# Fitting a nanobody to a DUF4160 domain

The surface this nanobody covers is a helical stretch, part greasy and part charged, bordered by loops and the C-terminal tail. It belongs to a DUF4160 domain-containing protein from a Planctomycetaceae bacterium. All structures here are modeled, so every effect on binding is a prediction rather than a measurement.

Target sequence: MTVRKEYRVNGTDNYVIDAVPQADGTYVVYPRLHPPDKHGRGGAHHHLMAGGHICVSAGREPRSAEQAVKIGRCWAEGWSEYNRTGRFPGS

Starting nanobody: QVQLVESGGGLVQSGDSLRLSCTASGRISSISVLGWYRQAPGKRRELVADIFTAGGTDYADSVKGRFTISRDNTKDTVYLQMNSLKPEDTAVYYCNAFDLFRNEDYWGKGTQVTVSS

Here is the predicted structure of the unmutated complex.
């Protein structure tokens, strides 16, 4: 079952993030609503892929809703910081 | 890659306070969130509190208003201030660090907190 979480970061940045289960037992994490990319850094190194999903290292895909939700919350915090500073934290 | 060392656990009475510390070392620049989990005998490990690199915090409902997570960035240390302790807070408390890009958790060895009635 898809798990949807909503976040508000810094009182200004709204997110709706879906953790979507896959047939292979993994989850794909989609930020359905997020602030626009303020820097336009050429497909930016902010882990949002062209397909609209959050990228993790190959072979490290989440295998539980709990892990997928954690990835989404962490990404939302990082995206807001990237828009403020031009750099995604941990990159 | 990331080492976490907890301290500050112990045996206390109901209503007492304790402060847990967790010092992180190693490849910590990639860590997205630091936090505390706990596991009581016969129960599953549960989130107590976490703190994100950008400063956001989250708490389990059972500890809101009593526990406070904080971070000293100069020491790579996260603290859990536990006030108004209850017997149901008795557990092993584990420090956790999470790397978003690797989807990887790191765990400390845990520190015992026991609250007598």

Numbering runs sequentially along each chain, without an antibody scheme. Substitutions are always in the nanobody, and each design is built on and compared with the current lead, initially the starting sequence.

Design 1. Q: What does p.Phe98Met + p.Asn103Glu do in CDR3? A: It comes out far behind in the prediction. Phe98 lay against target Lys70, Ile71 and Cys74, while Asn103 hydrogen-bonded to target Arg60. The variant cannot be placed reliably, so its contacts are unknown, and either substitution could be responsible.

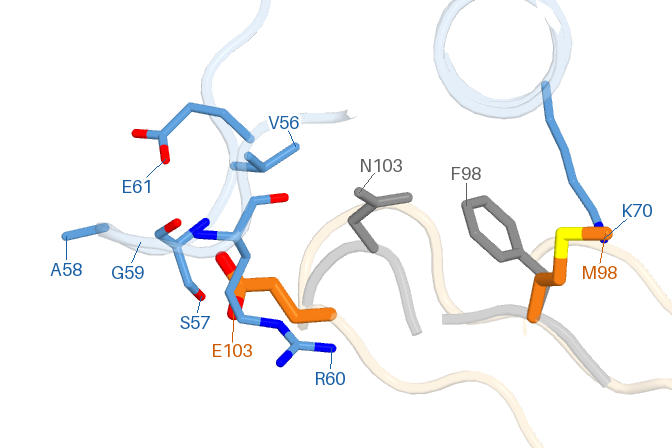
p.Phe98Met + p.Asn103Glu laid onto the earlier pose near target Arg60 and Lys70, with old side chains gray, new ones orange and target residues blue. The close-ups each come from a single predicted structure, whose polar contacts are dashed; only those that persist from model to model count as bonds in the text.

Design 2. Q: How does p.Leu100Met fare, also in CDR3? A: The prediction puts it far ahead, making it the current lead. Methionine keeps leucine's contacts with target Cys74, Trp75 and Phe88 but leaves Ile71, and nanobody Ala54 reaches target Glu77. A flexible, unbranched chain may fit this hydrophobic patch better, though the contacts alone don't explain the gain.

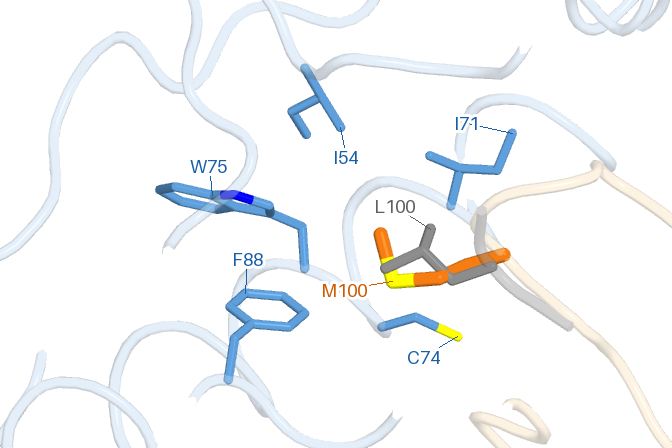
p.Leu100Met beside target Ile71, Cys74, Trp75 and Phe88.

Design 3. Q: What about p.Phe52Leu + p.Phe101Gln, in CDR2 and CDR3? A: This pair lands far behind in the prediction. Leu52 still meets target Arg73, Cys74 and Glu77. Gln101, however, gives up the ring's packing against target His47, Phe88 and the tail, plus the backbone hydrogen bonds to Ser57. That seems the likelier cost, though neither substitution is tested alone.

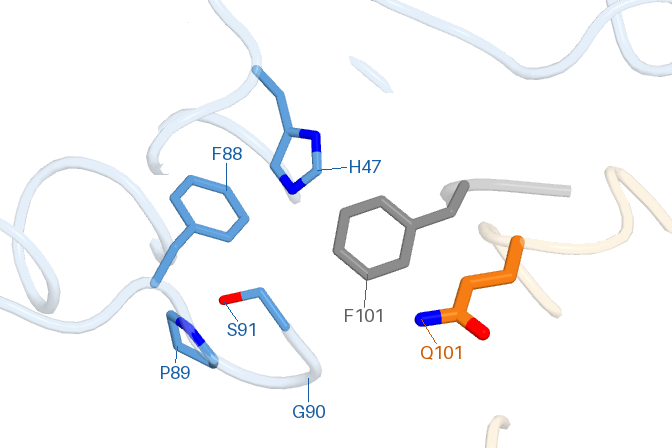
p.Phe101Gln near target His47, Phe88, Gly90 and Ser91.

Design 4. Q: What comes of p.Ser32Ile + p.Asn103Val, in CDR1 and CDR3? A: It comes out ahead in the prediction and becomes the current lead. Ile32 keeps serine's contact with target Cys74 and extends to Pro89, a natural partner for a nonpolar chain. Val103 trades hydrogen bonds to target Arg60 and Gln67 for broader packing that takes in Val56 and Pro62.

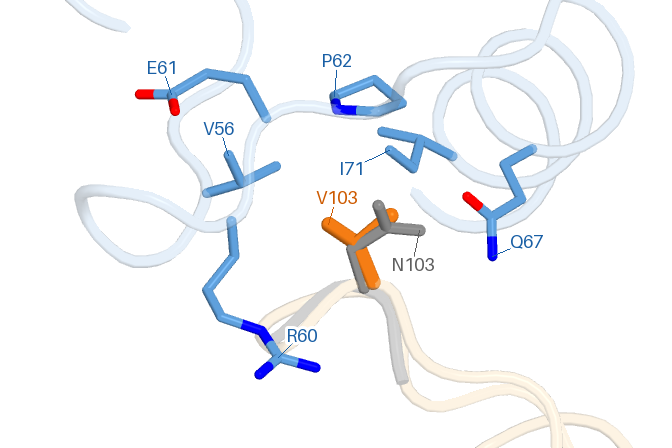
p.Asn103Val among target Val56, Arg60, Pro62, Gln67 and Ile71.

Design 5. Q: What happens with the CDR3 reversion p.Val103Asn? A: The prediction is about level, so Val103 stays. Asparagine recovers its hydrogen bond to the target Arg60 backbone but packs less widely. Since the two residues appear interchangeable, the previous gain probably came from Ile32.

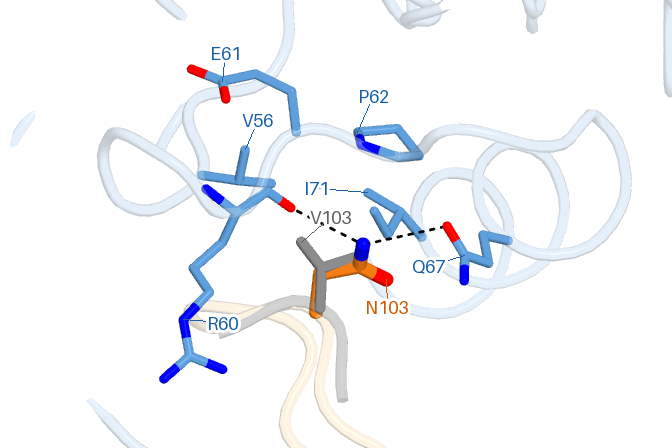
p.Val103Asn beside target Val56, Arg60, Pro62 and Ile71.

Design 6. Q: How does p.Thr53Ser + p.Asp105Asn do, in CDR2 and CDR3? A: It falls behind in the prediction. Position 53 only grazes target Pro89 either way. Asn105 loses aspartate's salt bridge to target Lys70 and hydrogen bond to Gln67, suggesting that the negative charge is useful, although Ser53 may contribute.

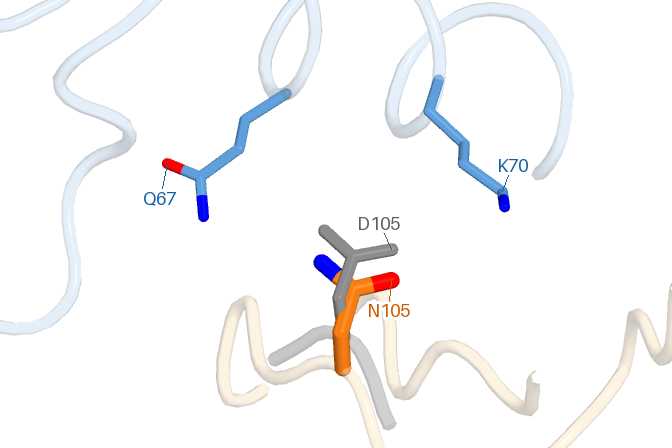
p.Asp105Asn facing target Gln67 and Lys70.

Design 7. Q: And p.Ile32Ser + p.Thr53Ser, in CDR1 and CDR2? A: The predicted result is far behind the current lead. Ser32 still touches target Cys74 but no longer reaches Pro89, while position 53 remains marginal. This fits a role for isoleucine's bulk, though both designs carrying Ser53 have lost ground.

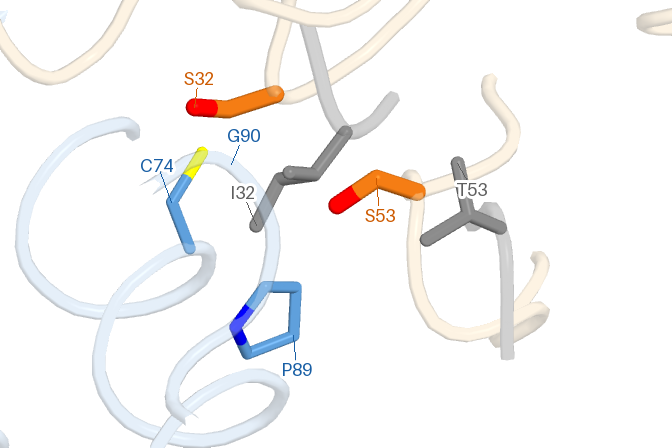
p.Ile32Ser + p.Thr53Ser near target Cys74, Pro89 and Gly90.

Design 8. Q: Where does p.Asp50Gln + p.Val103Ser land, in CDR2 and CDR3? A: Ahead in the prediction, and it takes over as the current lead. Gln50 gives up a salt bridge to target Arg73, which nanobody Asp58 picks up. Ser103 packs less than valine but hydrogen-bonds to the target Arg60 backbone and, through its own backbone, to Gln67. The credit cannot be divided between the substitutions.

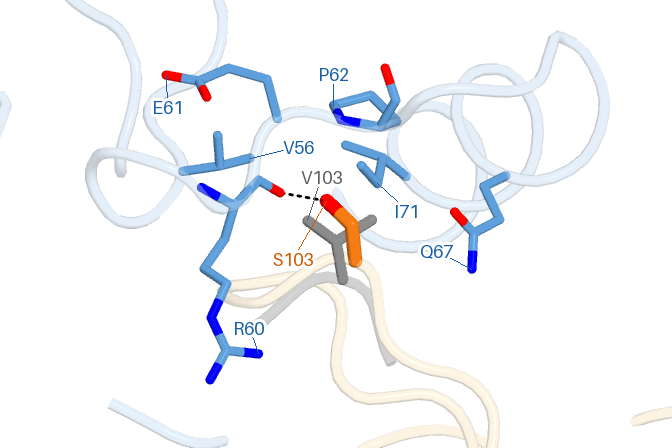
p.Val103Ser beside target Arg60, Pro62 and Gln67.

Design 9. Q: What is the effect of p.Met100Leu + p.Phe101Ile in CDR3? A: The prediction leaves it far behind. Leu100 touches the same target residues as methionine, which by now include Ile71 again. Ile101 retains target His47 and the Ser57 hydrogen bonds but loses Phe88 and Gly90. The ring's reach may matter, but undoing Met100 could account for the drop by itself.

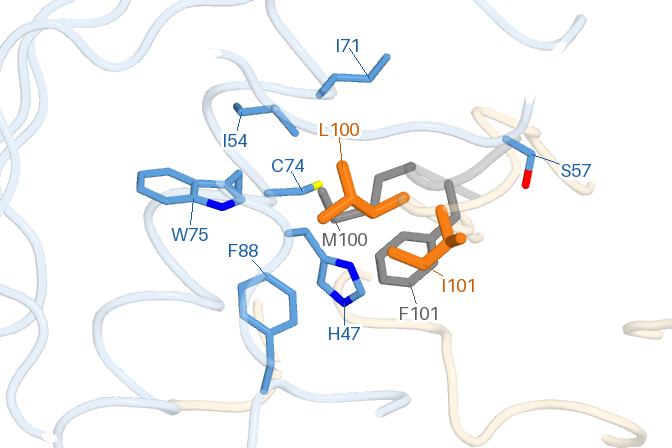
p.Met100Leu + p.Phe101Ile near target His47, Ser57, Trp75 and Phe88.

Design 10. Q: How does p.Phe52Lys play out in CDR2? A: It finishes far behind in the prediction. Phenylalanine lay across target Arg73, Cys74 and Glu77. Lysine forms a salt bridge with Glu77, but abandons Cys74 and brings positive charge close to Arg73. Lost packing and repulsion probably outweigh the new ion pair.

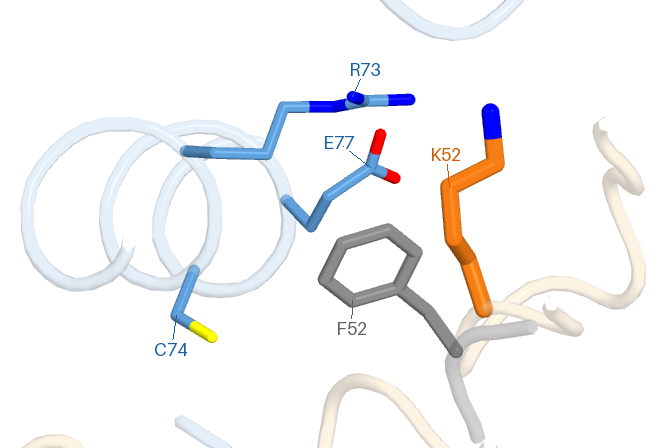
p.Phe52Lys against target Arg73, Cys74 and Glu77.

Design 11. Q: What follows from p.Gln50Asp + p.Met100Leu, in CDR2 and CDR3? A: This design comes out far behind in the prediction. Asp50 regains the salt bridge to target Arg73 as nanobody Asp58 loses it, and Leu100 keeps methionine's partners. The result agrees with design 2's preference for methionine, without isolating it.

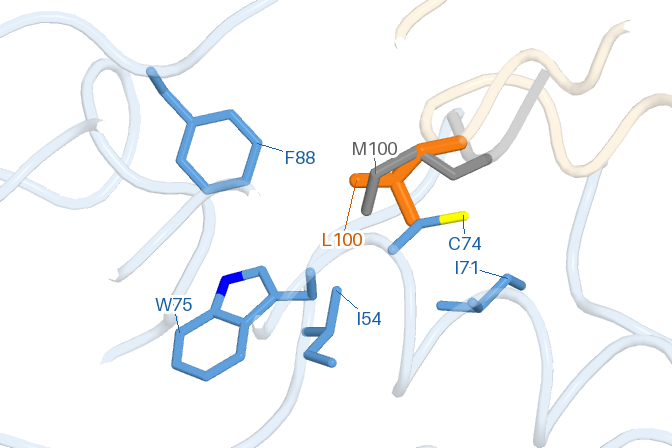
p.Met100Leu among target Ile71, Cys74, Trp75 and Phe88.

Design 12. Q: What does p.Val33Tyr + p.Asp58Leu bring to CDR1 and CDR2? A: In the prediction, it trails far behind. Tyr33 adds target Lys70 to valine's Cys74 contact, but nanobody Phe98 loses Cys74, possibly through crowding. Uncharged Leu58 cannot maintain the salt bridge to target Arg73. Either change could be costly.

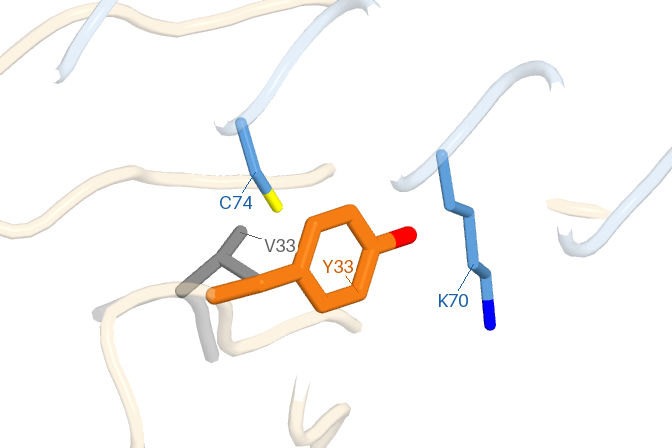
p.Val33Tyr beside target Lys70 and Cys74.

Design 13. Q: Does p.Glu104Val change things in CDR3? A: It comes out roughly even in the prediction, and Glu104 is kept. Valine only brushes target Arg60, where glutamate made a salt bridge, and the bridge from nanobody Arg45 to target Glu66 also disappears. Neither looks essential, perhaps because water competes well for surface charges.

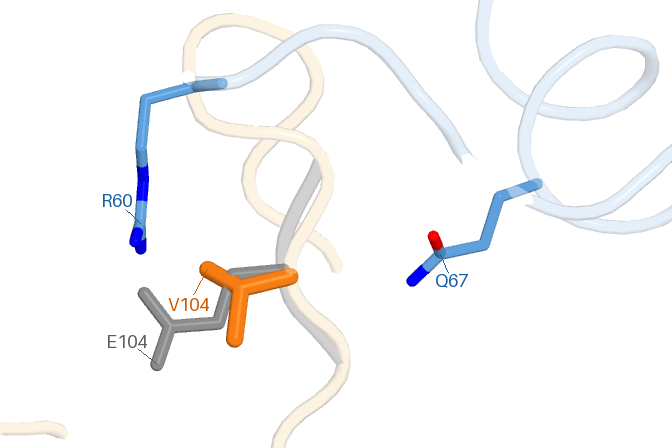
p.Glu104Val near target Arg60 and Gln67.

Design 14. Q: How about p.Ser29Thr + p.Phe98Gln, in CDR1 and CDR3? A: The pair drops far behind in the prediction. Position 29 just skims the target's tail in both forms. Gln98 replaces packing on target Gln67, Lys70, Ile71 and Cys74 with a hydrogen bond to Lys70, and the nanobody shifts. The ring probably helps seat it on the helix.

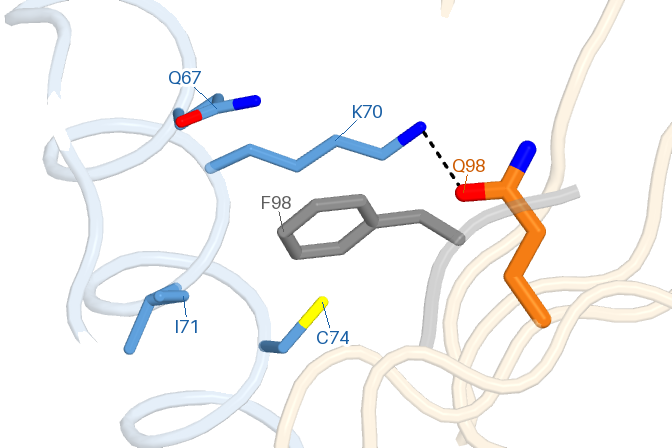
p.Phe98Gln against target Gln67, Lys70, Ile71 and Cys74.

Design 15. Q: What results from p.Phe52Tyr + p.Ser103Asp, in CDR2 and CDR3? A: The prediction places it behind. Tyr52 preserves phenylalanine's contacts. Asp103 hydrogen-bonds to target Gln67 and touches Ile71, but loses serine's bond to the Arg60 backbone. A charge may sit poorly in this partly nonpolar spot, though tyrosine's hydroxyl could also be the cause.

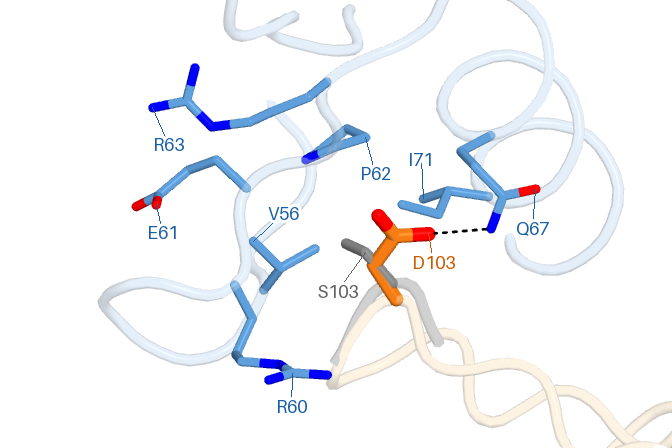
p.Ser103Asp near target Arg60, Pro62, Gln67 and Ile71.

Design 16. Q: What does p.Ser30His + p.Arg102Asn do in CDR1 and CDR3? A: It runs about level in the prediction, leaving the current lead in place. His30 hydrogen-bonds to the backbone of target Gly90, which serine hardly reached. Asn102 keeps arginine's contact with target Arg60 and adds hydrogen bonds to Arg60 and Ser57. These bonds may merely replace ones made with water.

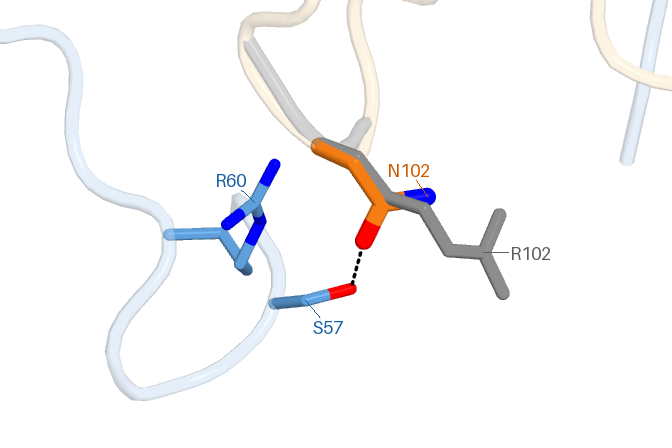
p.Arg102Asn beside target Ser57 and Arg60.

Design 17. Q: How does p.Ser103Gln fare in CDR3? A: It comes out far behind in the prediction. Glutamine packs against target Val56, Arg60 and Ile71 but forfeits serine's hydrogen bonds, and nanobody Phe101 loses its backbone-to-backbone bond with target Ser57. Since serine, valine and asparagine all fit here, the longer chain probably pushes the loop out of place.

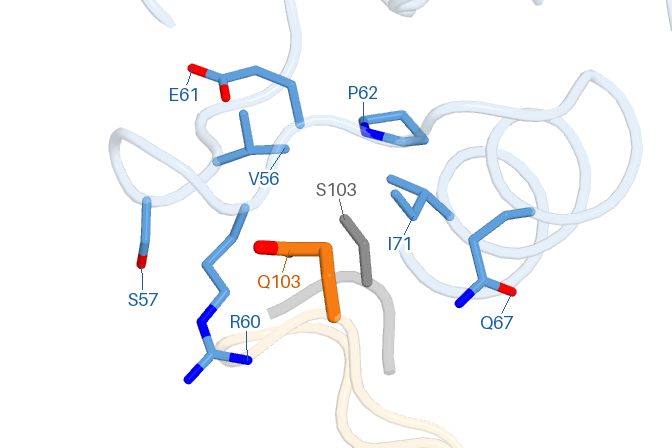
p.Ser103Gln among target Val56, Ser57, Arg60 and Ile71.

The best overall is design 8, carrying p.Ser32Ile + p.Asp50Gln + p.Leu100Met + p.Asn103Ser. It comes out far ahead of the start in the prediction, with a confidently modeled interface.

Final nanobody: QVQLVESGGGLVQSGDSLRLSCTASGRISSIIVLGWYRQAPGKRRELVAQIFTAGGTDYADSVKGRFTISRDNTKDTVYLQMNSLKPEDTAVYYCNAFDMFRSEDYWGKGTQVTVSS

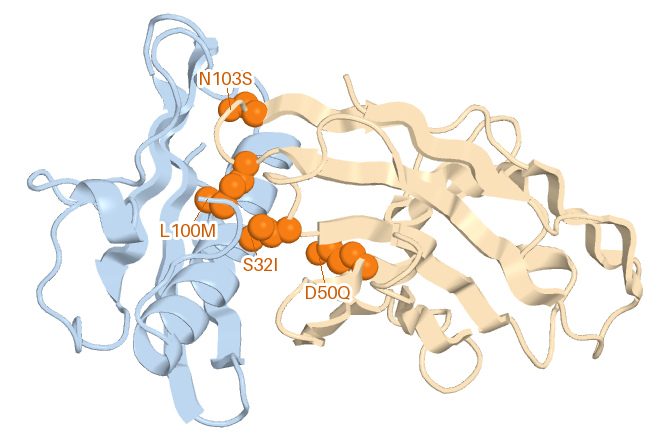
The whole final complex, with the target pale blue, the nanobody pale orange and side chains that differ from the start as orange spheres.

So what does this target want? The predictions favor hydrophobic coverage around target Cys74. The clearest cases are nanobody Met100 against target Trp75 and Phe88, Ile32 reaching target Pro89, and Phe52 across the helix. They also lean toward keeping the nanobody's rings at 98 and 101, although those were only changed in pairs. Position 103 appears to need a short, uncharged side chain, compatible with CDR3's backbone pairing to target Ser57.

Around that core, the favored design sets nanobody Asp58 against target Arg73 and Asp105 against target Lys70, while positions 30, 102 and 104 seem tolerant. The predictions argue against lysine at 52, leucine at 100, a long side chain at 103, and trading the core's nonpolar packing for an extra polar contact.